# A helical minibinder for a class I SAM-dependent methyltransferase

The target was a class I SAM-dependent methyltransferase, from a family of enzymes that transfer methyl groups from S-adenosylmethionine. The binding site combined its N-terminal region, an internal loop and a helical stretch near the C-terminus.

Target sequence: MTEQNLENFSLEHLNLEAVYQGYKGDAPVGILAPWDIADAQPAVIAAEDAGQVSGDVIDVGCGLGDNAIFLASRGYRVTGIDGAPTAIQEAKKRARAKGLDVDFAVADATSLDGYENRFDTVIDSGLYHCLTEDNQRRYMDALYRATKPGARLHLLCFAEELPAVFPVAQRVSEKNLREIVGKQWNITVLRPVLYQTSLTPESIRQLISLAASETEDVSESLARFDPALASNPIDSVELDDQGRIKAPVWQLAAERIG

Starting binder, 79 residues in three helices: MKEIIEEFARILKELEKEYDKSDEYTPEEKIKIYENLIKKLYKLMVKAIKIGEKRAYLTAYLIFYIINTLIRFINEIKK

This is the structural model for those sequences.
């Protein structure tokens, strides 16, 4: 991330490049990149196991590439795109380490120029909720142009029930998904599911402790503008078999109209 | 680290001041104020990440929380 890029900062999309540049694959990496579990999301694995992935695949907002790499390991021709160059560089390294061929590229999901009429299956794991509503509409228009008739969409995004410890600009309502995605896609599944994160109860307790006690000025302001950080209970969260937190998200499956 | 935490506190106090005066602003003025604060916070988050130690990463995460809160405020103004 250059200083010039910072001055051109747009509210409409939070650029995670700085997070990826700080990420070295070591602890405490999970705190900065909770989506990075070094594995495909269970919902993506389940969709493929159920025969819901076919043809040429695009993973939009692919991050470090785990979902795309998984699908390539199952024999699909996969394109992975992300706006963060460092994420794409790492995704390529991860694919090479596994001997898998994935077409990773830096690209803008709201335009998808050069990808017209290419894909039979779209994977969106965590991109949609990063976009403003205007950019969600542009993104859906771009996906319509990039996909073939009969294409399928599998989307995971943060829901209103997401615990407050997760740093989100927006929690996506069912109404939003039905109005924006439903305009061009026939929604066949829309339900809450559990998204795998790299966060642990210990990492959350450390963050809450810092928020409550670092300095009086910071602690007071955090409590005023983000009170859930100081008081959000984590006792009832579901954990995976490695002790990592599972977060409730929307699972959306849909078929392109037309 | 001390410089980063002190600057974070200064930005948060600026946010409190502007938030307390929010009824004096048009929606467009509020958006510009929050966008400017986001730019300051983003630069500070980058500095914290570059330090690369545990306390700096936790501080960067807290800065990121406030950035997302400000983006939420802007989205609510635009509704």
């Amino acid at each position: 991330m250059t200083e010039q890029n910072l001055e051109n900062f747009s509210l409409e999309h939070l650029n995670l490049e700085a997070v990826y540049q700080g990420y070295k694959g070591d602890a405490p990496v999970g705190i900065l990149a909770p989506w990075d579990i070094a594995d495909a999301q269970p919902a993506v694995i389940a969709a493929e196991d159920a025969g819901q992935v076919s043809g040429d695949v695009i993973d939009v907002g692919c991050g470090l590439g785990d979902n795309a790499i998984f699908l390539a390991s199952r024999g699909y021709r996969v394109t992975g795109i992300d706006g963060a160059p460092t994420a794409i560089q790492e995704a390529k390294k991860r694919a090479r380490a596994k001997g898998l061929d994935v077409d990773f590229a830096v690209a803008d999901a709201t335009s998808l120029d050069g990808y017209e009429n290419r894909f039979d299956t779209v994977i969106d794991s965590g991109l949609y909720h990063c976009l403003t509503e205007d950019n969600q509409r542009r993104y859906m228009d771009a996906l319509y142009r990039a996909t073939k008739p009969g294409a399928r969409l599998h989307l995971l995004c943060f829901a209103e029930e997401l615990p407050a410890v997760f740093p989100v600009a927006q929690r996506v309502s069912e109404k939003n998904l039905r109005e924006i995605v439903g305009k061009q896609w026939n929604i066949t599944v829309l339900r809450p599911v559990l998204y795998q994160t790299s966060l642990t109860p210990e990492s959350i307790r450390q963050l809450i402790s810092l928020a409550a006690s670092e300095t009086e000025d910071v602690s007071e302001s955090l409590a005023r503008f983000d009170p859930a950080l100081a008081s959000n209970p984590i006792d009832s969260v579901e954990l995976d078999d490695q002790g990592r937190i599972k977060a409730p998200v929307w699972q959306l499956a849909a078929e392109r109209i037309g | 680290m001390k410089e980063i935490i002190e600057e974070f506190a200064r930005i948060l106090k600026e946010l409190e001041k502007e938030y307390d005066k929010s009824d004096e602003y048009t929606p467009e003025e509020k958006i510009k104020i929050y966008e400017n604060l986001i730019k300051k916070l983003y630069k500070l988050m980058v500095k914290a990440i570059k330090i690369g130690e545990k306390r700096a990463y936790l501080t960067a995460y807290l800065i990121f929380y406030i950035i997302n809160t400000l983006i939420r405020f802007i989205n609510e103004i635009k509704k």

Every structure and outcome here was computed by a predictive model rather than measured in an assay. Each trial was made from, and compared with, the best design so far, called the working design.

## Helices 1 and 3 against the target

Trial 1 made the change L58N in binder helix 3, where leucine had rested against target Ile31 and Leu207. This tended to leave predicted binding alone, and the working design kept Leu58. Asn58 still touched Leu207, perhaps because asparagine resembles leucine in shape despite being polar.

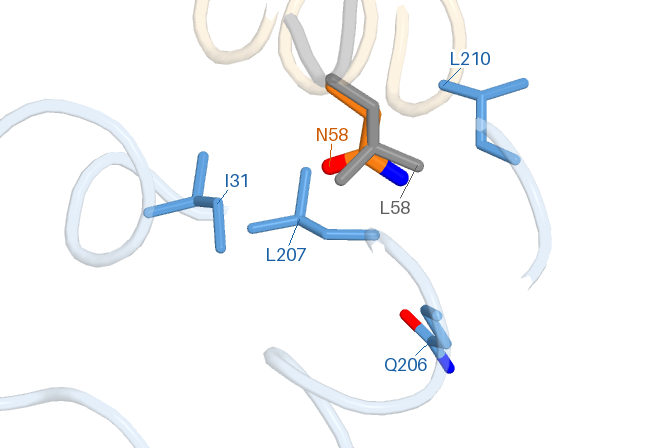
L58N beside target Ile31, Gln206, Leu207 and Leu210, with the old side chain gray, the new one orange and target residues blue. Here and below, any dashes link polar atoms that lie close in one sampled model; the description keeps to bonds found in a majority of the models.

Trial 2 introduced L12I/R72P. Binder Leu12 had lain against target Val218 and Ser221, while Arg72 only grazed target Val168, Ala169 and Phe225. Predicted binding was greatly weakened relative to the working design, and the complex could not be modelled reliably. Proline, lacking a backbone amide hydrogen, may have disrupted helix 3, but either change could have contributed.

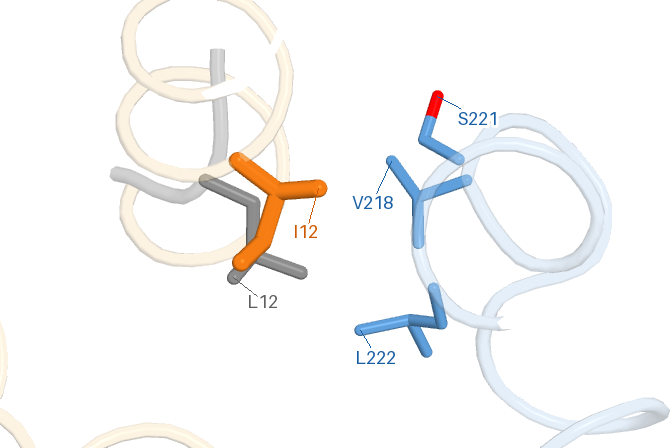
L12I with target Val218, Ser221 and Leu222.

Trial 3, L12Q/R72L, replaced the same binder residues, the leucine on target Val218 and Ser221 and the peripheral arginine. For this variant, computed affinity declined sharply, again without a dependable binding arrangement. Proline was therefore not needed for a large loss. Leu12 may have mattered, although both trials also removed Arg72.

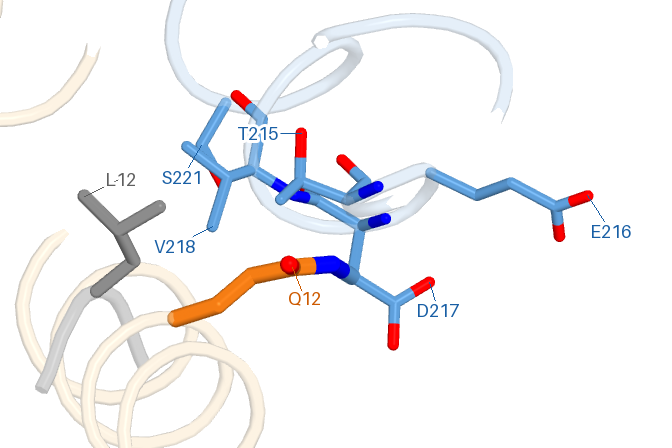
L12Q near target Asp217, Val218 and Ser221.

Trial 4 tried E16F/N68I. Binder Glu16 had hydrogen-bonded to target Ser221 and touched Phe225; binder Asn68 had met target Pro167 and Val168 and bonded to the Ala169 backbone. Binding dropped, according to the model, and the binder's placement became uncertain. Neither new side chain can make those hydrogen bonds, which plausibly explained the pair's cost.

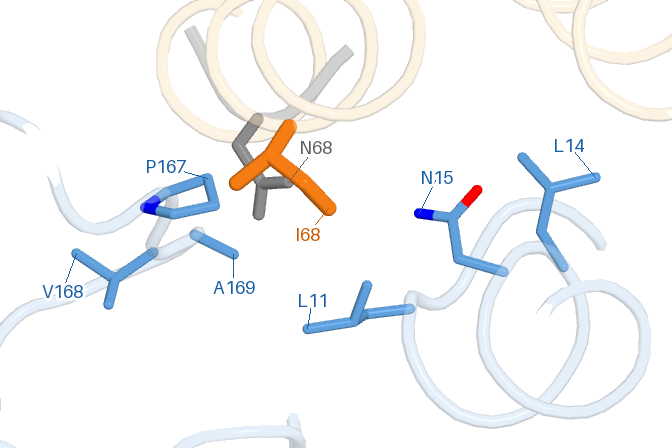
N68I among target Leu11, Leu14, Pro167, Val168 and Ala169.

Trial 5 made Y61M, replacing a binder ring that had sat among target Ile31, Leu32, Pro167 and Leu207. The change improved predicted binding and entered the working design. Met61 kept all those neighbours except Leu32. Binder Leu58 now reached target Leu210, and binder Thr69 bonded to the backbone of target Phe225. Flexible methionine may have let helix 3 settle more comfortably on this nonpolar surface.

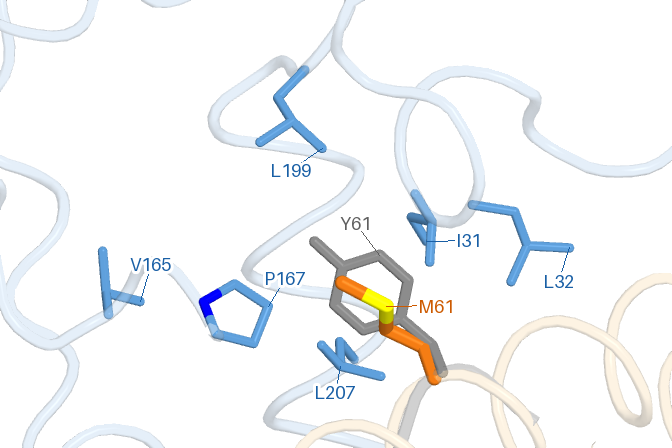
Y61M amid target Ile31, Leu32, Pro167 and Leu207.

## Around target Arg224 and Phe225

Trial 6 combined L12P/Y19A in helix 1, where Leu12 had contacted target Val218 and Ser221, and Tyr19 had leaned on target Phe225. Modelled binding was much weaker than for the working design. Pro12 retained only Val218, and Ala19 made no lasting contact. A distorted helix and lost aromatic packing were both plausible causes.

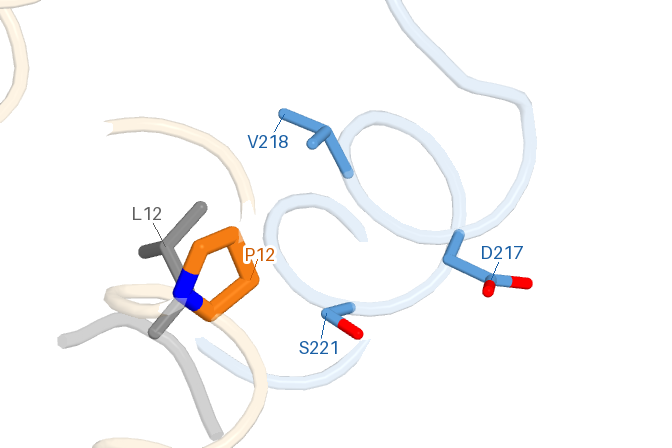
L12P beside target Asp217, Val218 and Ser221.

Trial 7 introduced D20K/F73D. Binder Asp20 had formed a salt bridge with target Arg224, and binder Phe73 had packed against target Phe225. For this variant, predicted affinity declined steeply. Neither replacement held a consistent contact. Lysine probably suited the positive arginine poorly, as aspartate did the nonpolar ring, but their effects were not separated.

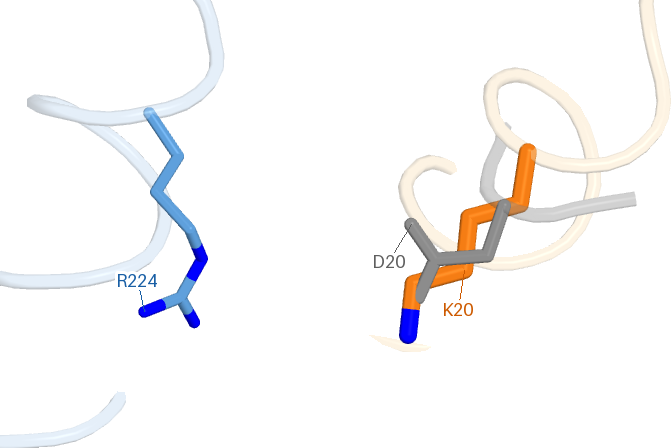
D20K with target Arg224.

## The nonpolar surface from target Leu207 to Leu222

Trial 8 tried K39R/L58G. Binder Lys39 had only brushed target Phe9, whereas Leu58 had covered target Ile31, Leu207 and Leu210. Binding fell in the model. Arg39 found no stable partner, and Gly58 scarcely reached the two leucines. Glycine removes packing and loosens helices, a likely contribution, though K39R could not be excluded.

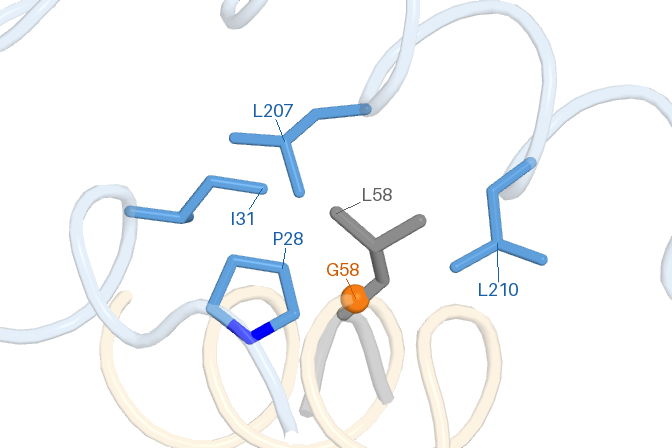
L58G near target Pro28, Ile31, Leu207 and Leu210.

Trial 9 made L15I/L62D. Binder Leu15 had touched target Phe225, and Leu62 had nestled among target Leu207, Leu210, Ala211 and Leu222. The pair severely worsened predicted binding and left no trustworthy pose. Burying a charge among nonpolar groups is costly, so Asp62 was a reasonable suspect, although it was not tested alone.

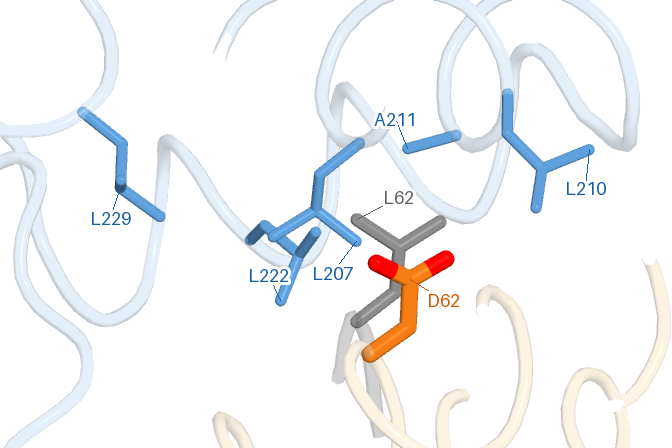
L62D among target Leu207, Leu210, Ala211 and Leu222.

Trial 10, L62E, changed only the binder leucine in that nonpolar cluster. Computed binding was weakened relative to the working design. Glu62 still touched target Leu207 and Leu222 but lost Leu210 and Ala211. This single change supported the inference that the pocket disfavored a negative charge.

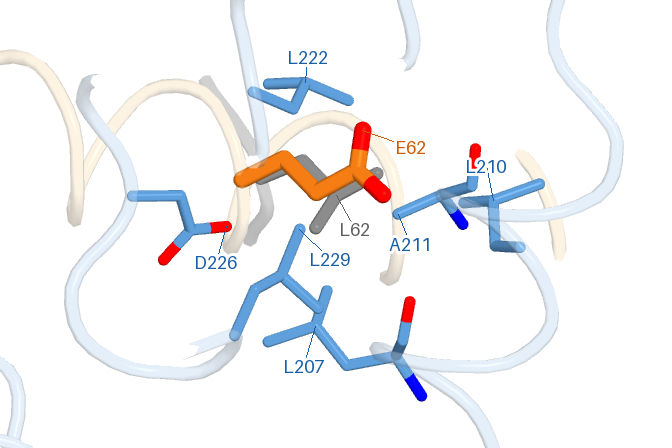
L62E with target Leu207, Leu210, Ala211, Leu222 and Asp226.

Trial 11, L58V, shortened the binder side chain lying on target Ile31, Leu207 and Leu210. For this variant, expected affinity declined. Val58 kept both leucines but lost Ile31. Asn58 had lost Ile31 without penalty, albeit before Y61M, so that contact was an incomplete explanation. Both leucine and asparagine branch farther from the backbone than valine, and that shape may have fitted better.

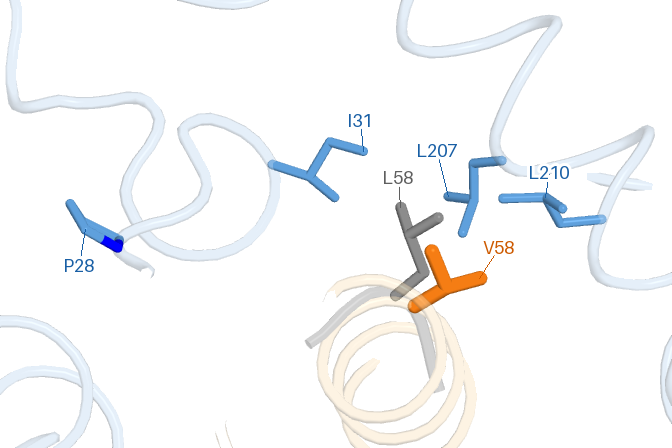
L58V beside target Pro28, Ile31, Leu207 and Leu210.

Trial 12 tried L62Y at the binder leucine enclosed by target Leu207, Leu210, Ala211 and Leu222. Binding dropped heavily, according to the model, and no reliable complex emerged. Tyrosine was probably too bulky. Together with the acidic variants, this suggested a pocket selective for both size and nonpolar character.

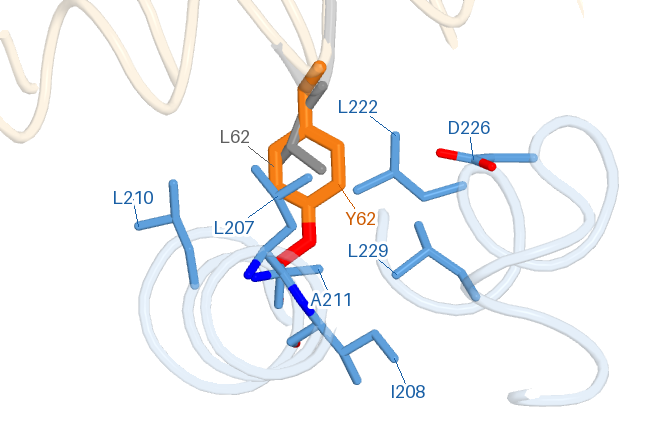
L62Y amid target Leu207, Leu210, Ala211, Leu222 and Leu229.

Trial 13 made F8D in helix 1, where the ring had rested on target Val218. This greatly worsened predicted binding. Asp8 hardly reached the valine, and a short, charged side chain was presumably a poor cover for that hydrophobic patch.

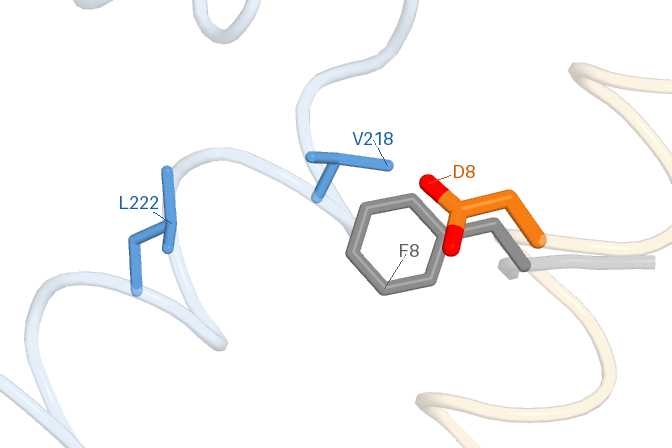
F8D near target Val218 and Leu222.

## Target Asp226 and the backbone at Val165 and Ile31

Trial 14 introduced I49Y/Y65K. Binder Ile49, in helix 2, had touched target Val19 and Gly22. Binder Tyr65 had bonded to the target's Val165 backbone and packed against Val165, Pro167, Leu207, Asp226 and Leu229. Predicted binding improved relative to the working design, and both changes were carried forward alongside Met61.

Tyr49 touched target Val19. Lys65 bonded to the backbones of target Ala164 and Val165 and formed a salt bridge with Asp226. That charge pairing offered a plausible explanation, but the gain belonged to the two changes together.

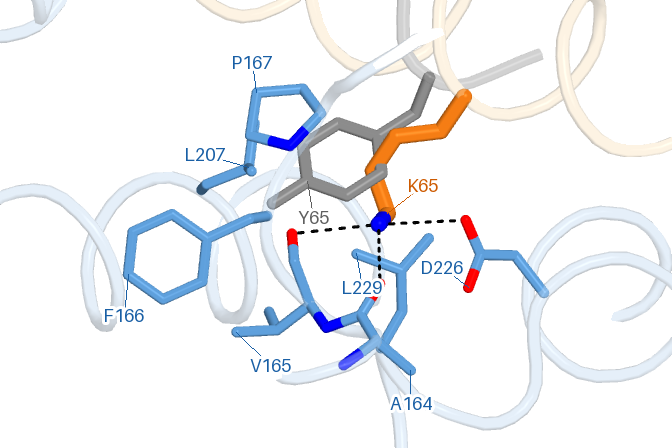
Y65K with target Ala164, Val165, Pro167, Asp226 and Leu229.

Trial 15, M61H, replaced the binder methionine lying against target Ile31, Pro167 and Leu207. For this variant, modelled affinity declined, so Met61 stayed. His61 kept those neighbours and added a hydrogen bond to the Ile31 backbone, while binder Phe64 lost target Val168 and Ala169. The contacts did not clearly explain the decline; an extra hydrogen bond need not be a net gain.

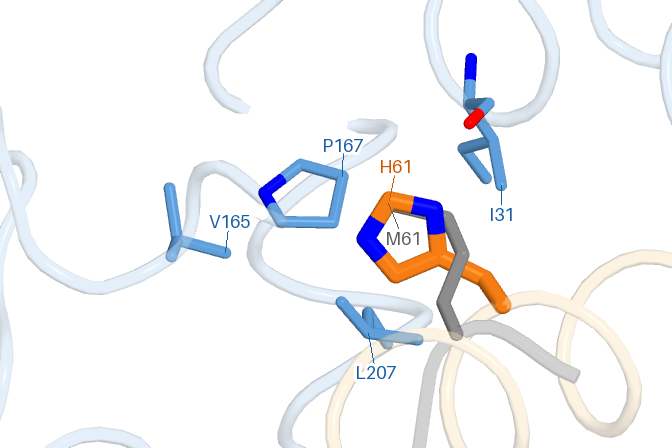
M61H beside target Ile31, Val165, Pro167 and Leu207.

Trial 16 tried M61H/K65R. Binder Met61 had contacted target Ile31, Pro167 and Leu207, while Lys65 had linked the target's Ala164 and Val165 backbones with Asp226. Binding rose in the model, and both changes joined the working design.

His61 again bonded to the target's Ile31 backbone. Arg65 kept the Val165 bond, the Asp226 salt bridge and packing against target Pro167 and Leu229. Since M61H alone had been unfavorable, K65R accounted for the recovery, perhaps because its broader charged group bridged these partners better. Arg65 was never paired with Met61, so whether histidine helped here remained open.

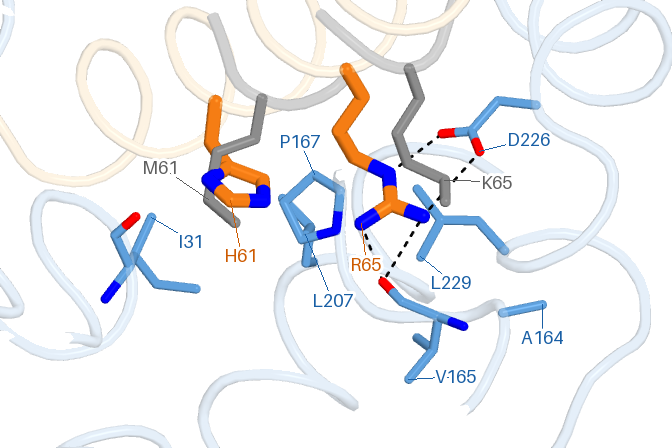
M61H/K65R among target Ile31, Val165, Pro167, Leu207 and Asp226.

## What the target wants from a binder

The best design overall came from trial 16. It differed from the start by I49Y/Y61H/Y65R and was predicted to bind far better, with a confidently modelled interface.

Final sequence: MKEIIEEFARILKELEKEYDKSDEYTPEEKIKIYENLIKKLYKLMVKAYKIGEKRAYLTAHLIFRIINTLIRFINEIKK

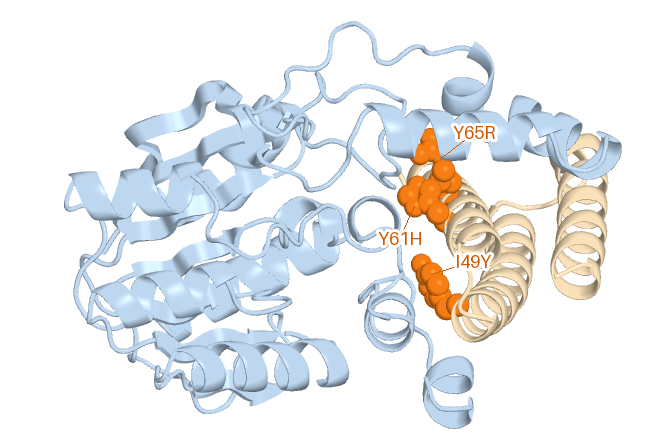
The whole final complex, with the target pale blue, the binder pale orange and side chains that differ from the start as orange spheres.

The predictions favored a nonpolar centre on binder helix 3, with leucine at 62 and a leucine-shaped side chain at 58 against the surface around target Leu207. Beside it, they favored a long, positive side chain at binder position 65, reaching target Asp226 and the Val165 backbone. At binder position 61, methionine outranked tyrosine, and histidine came out ahead only together with Arg65. Binder Tyr49 was compatible, though its own contribution was unknown.

On helix 1, the predictions favored the hydrophobic Phe8 near target Val218. Evidence from paired changes also supported keeping binder Leu12 there, Tyr19 and Phe73 on target Phe225, Asp20 opposite target Arg224, and the hydrogen bonds from binder Glu16 and Asn68. They argued against acidic residues on the nonpolar patches, a bulky ring at binder position 62, valine at 58 and, less directly, glycine or proline within the contacting helices.